# Reshaping a nanobody against General stress protein 18

Our target was the bacterial General stress protein 18.

Target sequence: MKKRVAVLVTHEFEDAEYSEPVEAFRATRNSVTNIENKAGNIVYGKNRKISVSIDKGIDEVNVHEFDALLLPGGESPSRLYIDDRFVLFVRKFANTQKPIFMCPSSPILLIHAGVIKGRRITHMQSIYKDLEDAGAVLYDQEVINDNNMYISSRSTQDLPFFIQETIKVLNR

Starting nanobody, numbered sequentially along its chain: QLQLVESGGGLVQAGGSMRLSCAASGSISGYVMGWHRQAPGKQRELVAAISSYFTFYDDSVKGRFTISRDNTKNTVYLQMNSLKVEDTAVYYCARIGGGGDERTYWGQGTQVTVSS

Structure prediction before any mutation:
């Protein structure tokens, strides 16, 4: 069954955390919509290997248009949470109980959205304290799937485990 | 121009096994490779896919089929066990995407016929 995946992404995202999941989603017959400030914008990964063309601006989309949300890591989540529009979109999306796919640094965006408390999460070490203070239930595992709602990845090296799990969730 | 050549198809009894091979004329490293099949009167459907970072199986073949690859030989395989009459189809090798290229390249296909 084909699913519609929203991607919230801006400059300095972790290149592989965008490109590899997106390639896997498309290869398994899912559609991907890249969302940032404005359609037609180009955003660049932190390693300058990948550029992403933005399909829709944040003011042009509704959570009901999508079946899942991907949040690439790097510095992109930290750049996004300073704009309330992205935080509100994430909060609304989480409230639909549809899957959110979180790369290692991207759970910080869910902290700012106020939707992480009590959720089972893995993460990169640098945000451990922020997640602990926000009341997440923390694990040190390659990937954690919390009830098909929050799927999180520990590190870029664990990306194959993360991608495998996200594909299973998308193709239910 | 990338060329994909399937081999290994043929006639097999239900419950049997068969292995398909797909030789690529260029590198498959860094790409998503897949097997699709098309039964008479049906649309071509994805059966299995593999890359350096994931594998995928359609629910109808999960546990019976195994996709694998050898990047040094630029070859993709599909091991098919416990074959059913419903698996009868033309099987196509594909380079589905990767490296920023979303274009799908197809082989000519190989017939697999499972008889009861």
């Amino acid at each position: 069954m084909k699913k519609r995946v929203a991607v919230l992404v801006t400059h300095e995202f972790e290149d592989a955390e965008y490109s590899e999941p997106v390639e896997a989603f498309r290869a398994t017959r899912n559609s991907v919509t890249n969302i940032e400030n404005k359609a037609g914008n180009i955003v660049y990964g932190k390693n300058r290997k990948i550029s992403v063309s933005i399909d829709k601006g944040i003011d042009e989309v509704n959570v009901h248009e999508f079946d899942a949300l991907l949040l690439p890591g790097g510095e992109s989540p930290s750049r996004l949470y300073i704009d309330d529009r992205f935080v509100l979109f994430v909060r609304k999306f989480a409230n639909t109980q549809k899957p959110i796919f979180m790369c290692p640094s991207s759970p910080i965006l869910l902290i700012h959205a106020g939707v992480i408390k009590g959720r089972r999460i893995t993460h990169m070490q640098s945000i451990y304290k922020d997640l602990e203070d926000a009341g997440a239930v923390l694990y040190d595992q390659e990937v954690i799937n919390d009830n098909n709602m929050y799927i999180s990845s520990r590190s870029t090296q664990d990306l194959p485990f993360f991608i495998q799990e996200t594909i299973k969730v998308l193709n239910r | 121009q990338l060329q994909l050549v399937e081999s290994g198809g043929g006639l097999v009894q239900a419950g049997g096994s068969m292995r398909l091979s797909c030789a690529a004329s260029g590198s498959i490293s860094g790409y998503v490779m897949g097997w699709h099949r098309q039964a008479p009167g049906k649309q071509r459907e994805l059966v299995a896919a593999i890359s350096s970072y994931f594998t995928f199986y359609d629910d109808s073949v999960k546990g019976r089929f195994t996709i694998s690859r050898d990047n040094t030989k630029n070859t993709v395989y599909l091991q098919m066990n416990s074959l059913k009459v419903e698996d009868t189809a033309v099987y196509y090798c594909a380079r589905i995407g990767g490296g920023g290229d979303e274009r799908t390249y197809w082989g000519q296909g190989t017939q697999v016929t499972v008889s009861s």

Every structure and outcome here was computed, with designs judged at their predicted interfaces, and nothing was measured.

## 1. F56I+G98L

We began by trading the binder's Phe56, in CDR2, for isoleucine and its Gly98, in CDR3, for leucine. Neither had assignable contacts, because the starting design could not be placed reliably on the target. The mutant ranked lower and was also unsettled, so the start remained our incumbent, the best design so far.

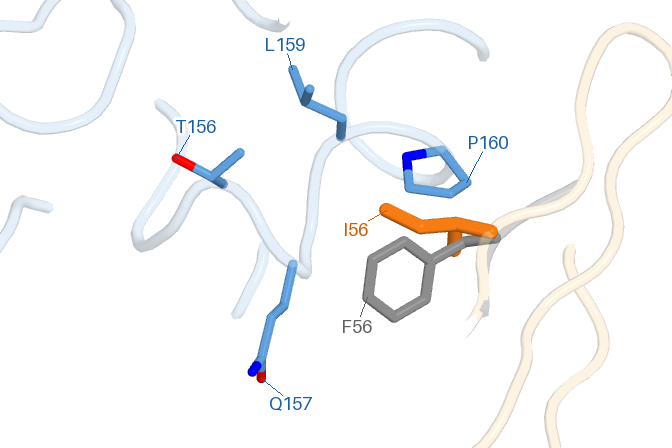
F56I near target Thr156, Gln157, Leu159 and Pro160, with the old side chain gray, the new one orange and target residues blue. Here and below, any dashes link polar atoms that lie close in one sampled model; a bond that most other predictions lack is treated as absent in the text.

## 2. Y53F+I96L+G98S

Here the binder's Tyr53 lost its hydroxyl, Ile96 shifted its branch point and Gly98 gained a small polar side chain. None had established partners. These modest changes ranked lower, and the placement stayed uncertain.

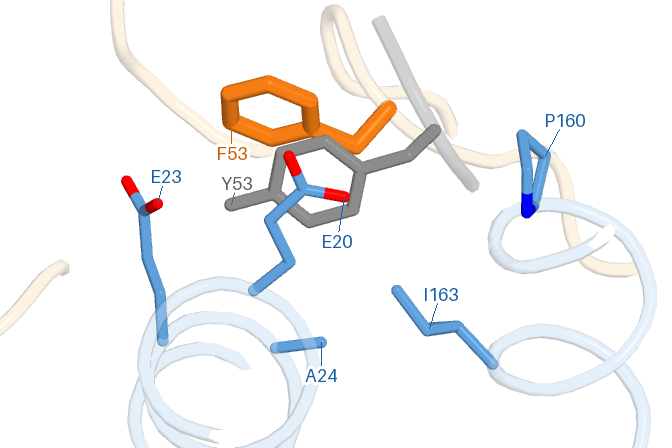
Y53F beside target Glu20, Glu23, Pro160 and Ile163.

## 3. G98L+E102L

Two leucines went into CDR3, replacing a glycine and a glutamate whose contacts were unknown. The result ranked below the incumbent. Extra hydrophobic surface there did not yield a well-defined complex.

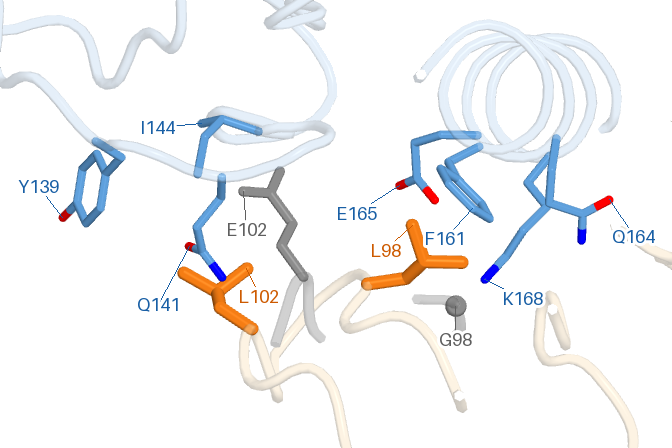
G98L and E102L with target Tyr139, Phe161, Gln164 and Lys168.

## 4. F54V+F56W

This mutant shrank one CDR2 phenylalanine and enlarged the other, neither having a known place on the target. It ranked lower, with no dependable contacts to tell us why.

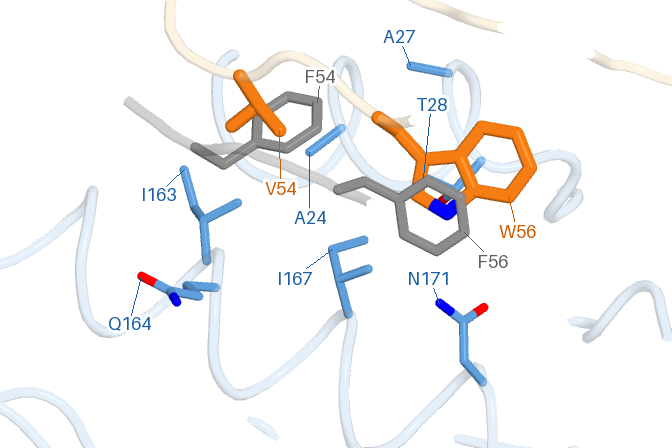
F54V and F56W near target Ala24, Thr28, Ile163 and Ile167.

## 5. Y53L+G100N

Next, the binder's Tyr53 gave up its ring and Gly100 acquired an amide, both starting without defined partners. The ranking fell, and the binder's position remained unresolved.

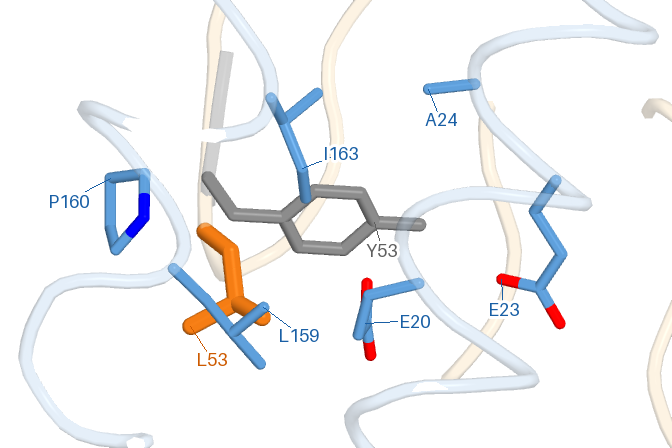
Y53L among target Glu20, Glu23, Leu159 and Ile163.

## 6. V32I+Y53H+F54R

Val32 in CDR1 grew by a carbon, while two CDR2 aromatics became histidine and arginine. What the original residues touched was uncertain. The combination came out lower, again without a trustworthy arrangement to interpret.

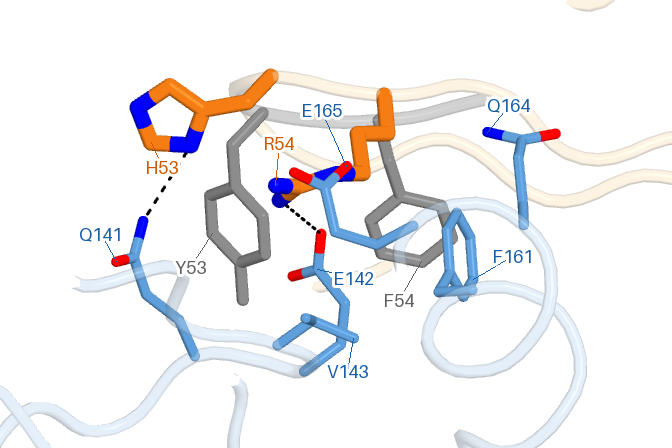
Y53H and F54R near target Glu142, Phe161 and Glu165.

## 7. T55S+I96L

The binder's Thr55 lost a methyl group and Ile96 became its isomer, leucine. Neither had firm contacts beforehand. This pair ranked lower and left the docking in doubt.

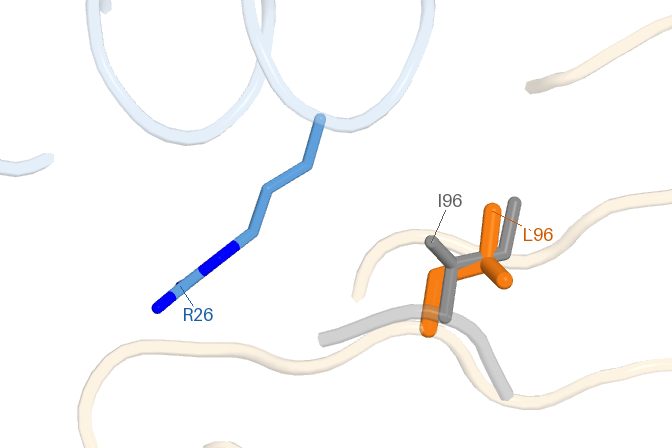
I96L alongside target Arg26.

## 8. Y53R+F56W+G99K

Two positive charges and a larger ring entered the loops, at positions with no established partners. The mutant ranked below the incumbent, and its structure was too uncertain to offer a reason.

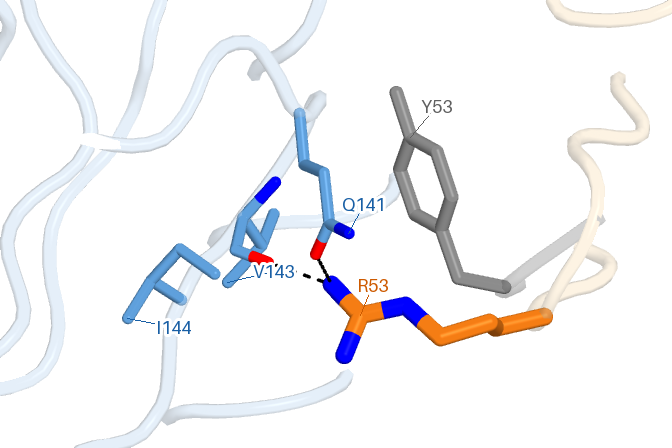
Y53R with target Gln141, Val143 and Ile144.

## 9. G30K+T55I+G98T

Each loop received one change: lysine in CDR1, isoleucine in CDR2 and threonine in CDR3. The old residues had no reliable contacts. This mutant ranked far higher and became the incumbent.

Now we had an interface to read. The backbone of binder Ile55 hydrogen-bonded to target Gln164. Binder Thr98 hydrogen-bonded to target Glu23 and rested against both that residue and Ala27, while Lys30 found no consistent partner. Replacing a flexible glycine with threonine may have steadied CDR3 against the target helix, but the three changes arrived together, so none could take sole credit.

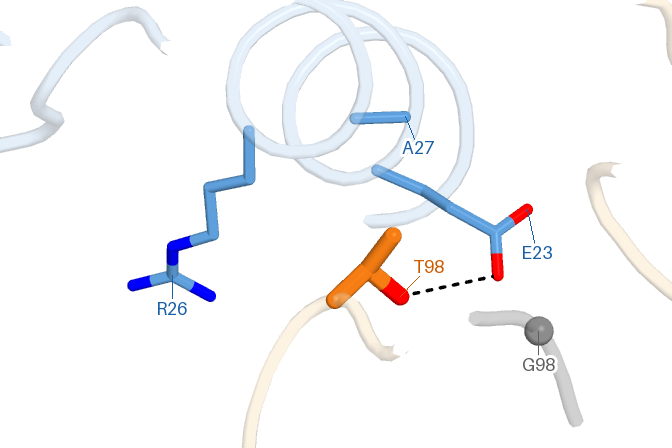
G98T beside target Glu23, Arg26 and Ala27.

## 10. Y53R+F54S+I96T

Three binder residues became more polar. Tyr53 had lain against target Glu20, Pro160 and Ile163 and hydrogen-bonded to Glu23; Phe54 had touched target Ala24 and Ile163; Ile96 had met target Ala27.

The mutant ranked far lower and lost its defined placement. Arginine might seem a natural partner for those glutamates, but much of this patch was nonpolar, and removing both rings probably left it poorly covered.

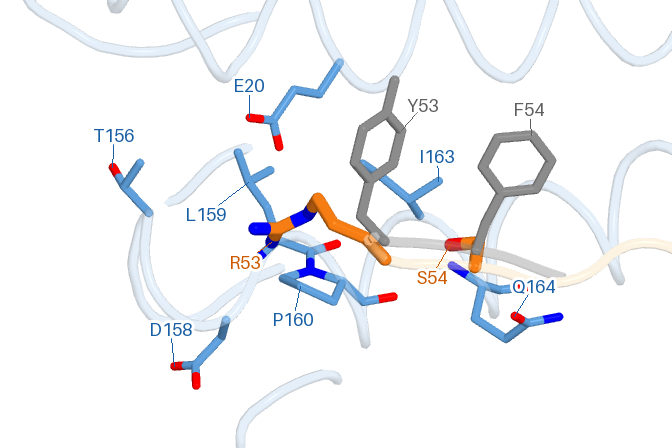
Y53R and F54S near target Glu20, Pro160, Ile163 and Gln164.

## 11. F56Q+Y57T+I96V

Here two aromatics became polar and Ile96 was shortened. Binder Phe56 had contacted target Thr28, Ile167 and Asn171, Tyr57 had no regular partner, and Ile96 sat against target Ala27.

The ranking dropped sharply, and the complex was no longer well defined. Losing the Phe56 ring was a plausible cause, given its broad contact, though it was not tested alone.

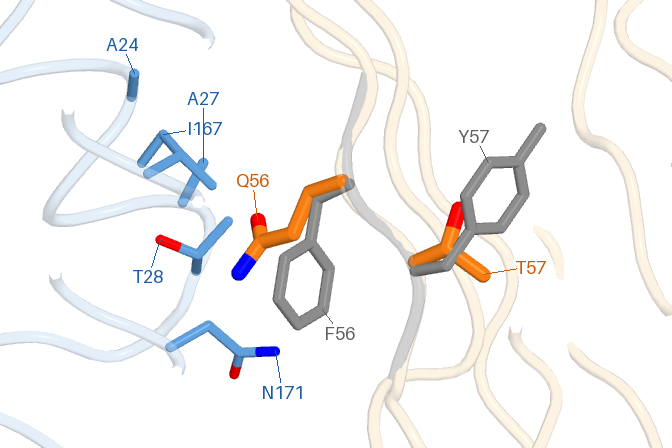
F56Q and Y57T with target Thr28, Ile167 and Asn171.

## 12. I96D+G100I+E102P

All three changes fell in CDR3. Ile96 had touched target Ala27, Gly100 had made no lasting contact, and Glu102 had sat near the similarly charged target Glu23. The mutant ranked far lower.

Asp96 only grazed Ala27, and neither Ile100 nor Pro102 engaged the target. Binder Tyr53 lost its hydrogen bond to Glu23, Val32 its contact with Glu23, and Thr98 its contact with Ala27, although Tyr53 reached target Leu159 and Phe54 reached target Thr28. Perhaps the short, charged aspartate covered alanine's methyl group poorly.

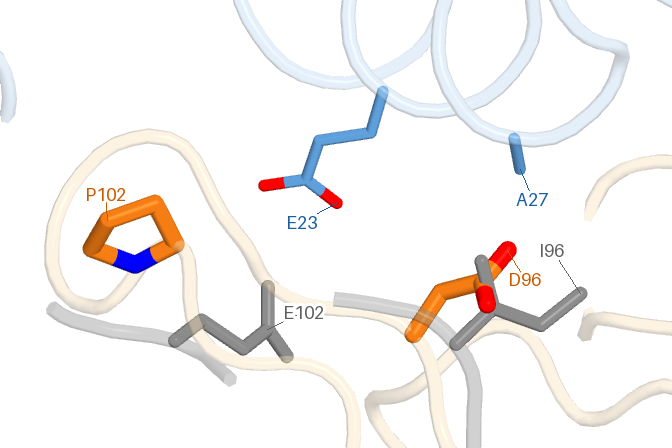
I96D and E102P near target Glu23 and Ala27.

## 13. F54L+T98N

Leucine replaced binder Phe54, which had covered target Ala24 and Ile163. Asparagine replaced Thr98, which had touched target Ala27 and hydrogen-bonded to Glu23.

This pair fell far below the incumbent, with no reliable placement. One position stayed hydrophobic and the other polar, which suggested that shape mattered at one or both.

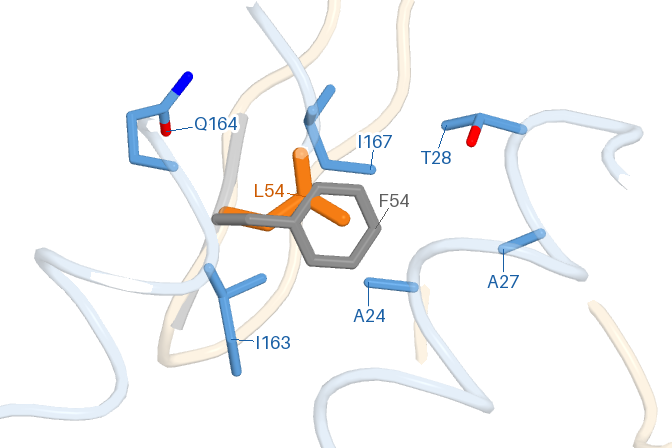
F54L among target Ala24, Thr28, Ile163 and Gln164.

## 14. G99V+E102P

In CDR3, valine replaced Gly99, which had no persistent contact, and proline replaced Glu102, the acid near target Glu23. The mutant ranked higher, and both changes were carried forward.

Val99 nestled against target Tyr18, Ser19 and Glu23, and its backbone hydrogen-bonded to Glu23. Pro102 had no steady partner. Binder Leu46 and Phe56 picked up target Arg29, and Phe54 picked up Thr28, while Val32 let go of target Glu23 and Thr98 of Ala27. The added packing, relief of charge repulsion, or both could explain the gain.

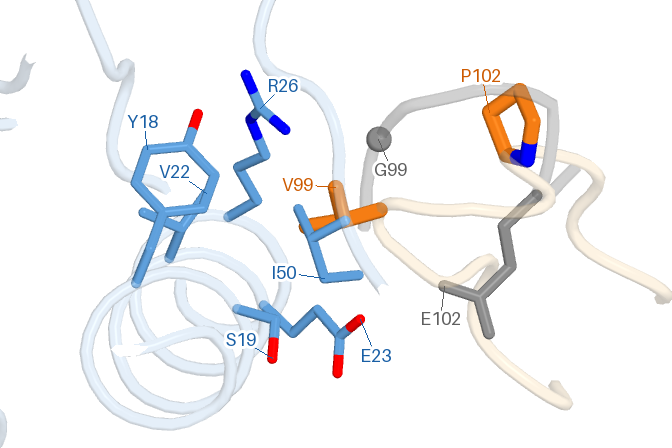
G99V and E102P with target Tyr18, Ser19 and Glu23.

## 15. Y53W+V99G

Binder Tyr53, in contact with target Glu20, Glu23, Pro160 and Ile163, grew into tryptophan. Val99, against target Tyr18, Ser19 and Glu23, reverted to glycine.

The result ranked far lower, and its position became uncertain. Glycine had no side chain to supply valine's packing, and the larger ring may also have fitted badly.

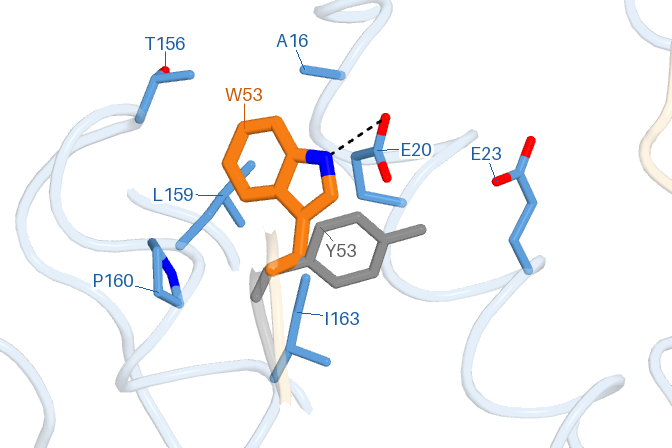
Y53W beside target Glu20, Glu23, Pro160 and Ile163.

## 16. Y53W+F54N

The same tryptophan, replacing tyrosine at the same patch, was now paired with asparagine in place of binder Phe54, which had touched target Ala24, Thr28 and Ile163.

This mutant landed far below the incumbent, without a dependable interface. A small amide seemed ill suited to that largely nonpolar surface, but we could not separate its effect from tryptophan's.

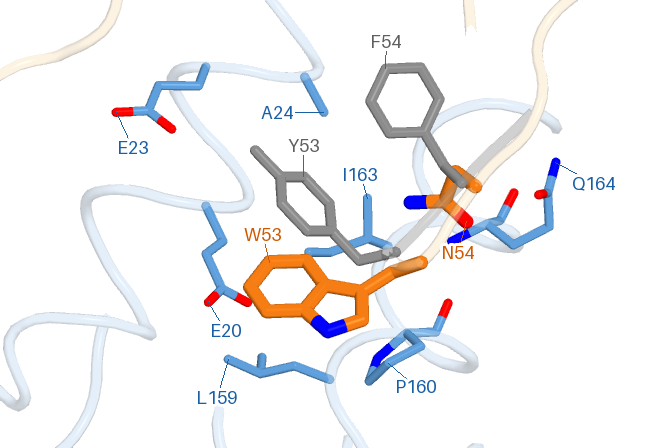
Y53W and F54N near target Glu20, Ala24, Pro160 and Ile163.

## 17. I96E+G100I

Glutamate replaced binder Ile96, the neighbor of target Ala27, and isoleucine replaced the unengaged Gly100. The pair ranked higher and gave us a new incumbent.

Glu96 kept the Ala27 contact, and Ile100 reached Ile50 in a target loop. Binder Tyr53 gained target Leu159 but lost its hydrogen bond to Glu23, while Phe54 gained target Gln164.

The meeting of two isoleucines was a plausible benefit, and glutamate's extra methylene may have preserved packing that aspartate could not. Yet Ile100 had found no partner in mutant 12, which carried Asp96 and lacked Val99, so its value probably depended on the surrounding loop.

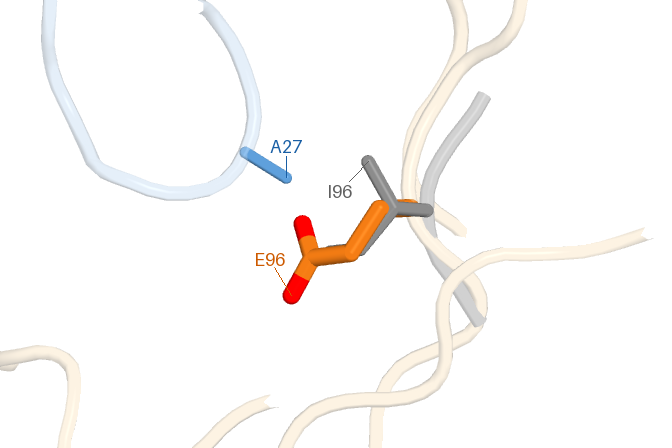
I96E alongside target Ala27.

## 18. F56P+V99T

Proline replaced binder Phe56, then touching target Thr28 and Asn171. Threonine replaced Val99, putting a hydroxyl in place of a methyl near target Tyr18, Ser19 and Glu23.

The mutant ranked far lower and could not be placed with confidence. Proline removed the ring and may have distorted CDR2, while threonine's polarity may have disturbed the CDR3 contact.

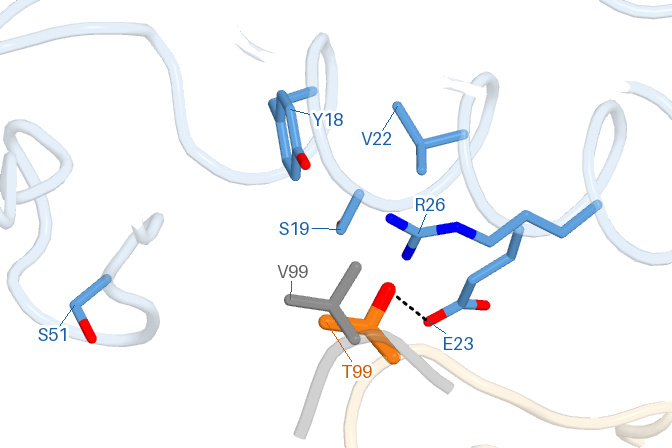
V99T among target Tyr18, Ser19, Val22 and Glu23.

## What this target wanted from a binder

Mutant 17 was the overall best. Carrying G30K+T55I+I96E+G98T+G99V+G100I+E102P, it ranked far higher than the start and had a confidently predicted interface.

Final sequence: QLQLVESGGGLVQAGGSMRLSCAASGSISKYVMGWHRQAPGKQRELVAAISSYFIFYDDSVKGRFTISRDNTKNTVYLQMNSLKVEDTAVYYCAREGTVIDPRTYWGQGTQVTVSS

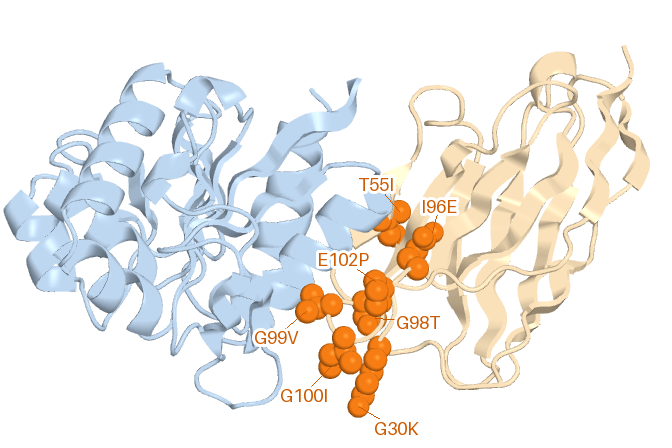
The whole final complex, with the target pale blue, the binder pale orange and side chains that differ from the start as orange spheres.

The predictions favored aromatic CDR2 side chains spread over a mostly helical site. Binder Tyr53 covered target Glu20, Leu159, Pro160 and Ile163; Phe54 covered Ala24, Thr28, Ile163 and Gln164; and Phe56 met Thr28 and Asn171. Binder Ile55 added a backbone hydrogen bond to target Gln164, with Val32 supporting at target Ala27 and framework Leu46 at Thr28 and Arg29.

In CDR3, they favored branched side chains in place of glycines: Thr98 against target Glu23, hydrophobic Val99 against Tyr18, Ser19 and Glu23, and Ile100 against Ile50. Binder position 96 accommodated isoleucine or glutamate, both able to reach target Ala27, and the best design had no acid at 102.

They disfavored mutants that replaced the CDR2 aromatics, shortened residue 96, or exchanged Thr98 or Val99. Because every mutant combined changes, these preferences remained inferences about a modelled interface.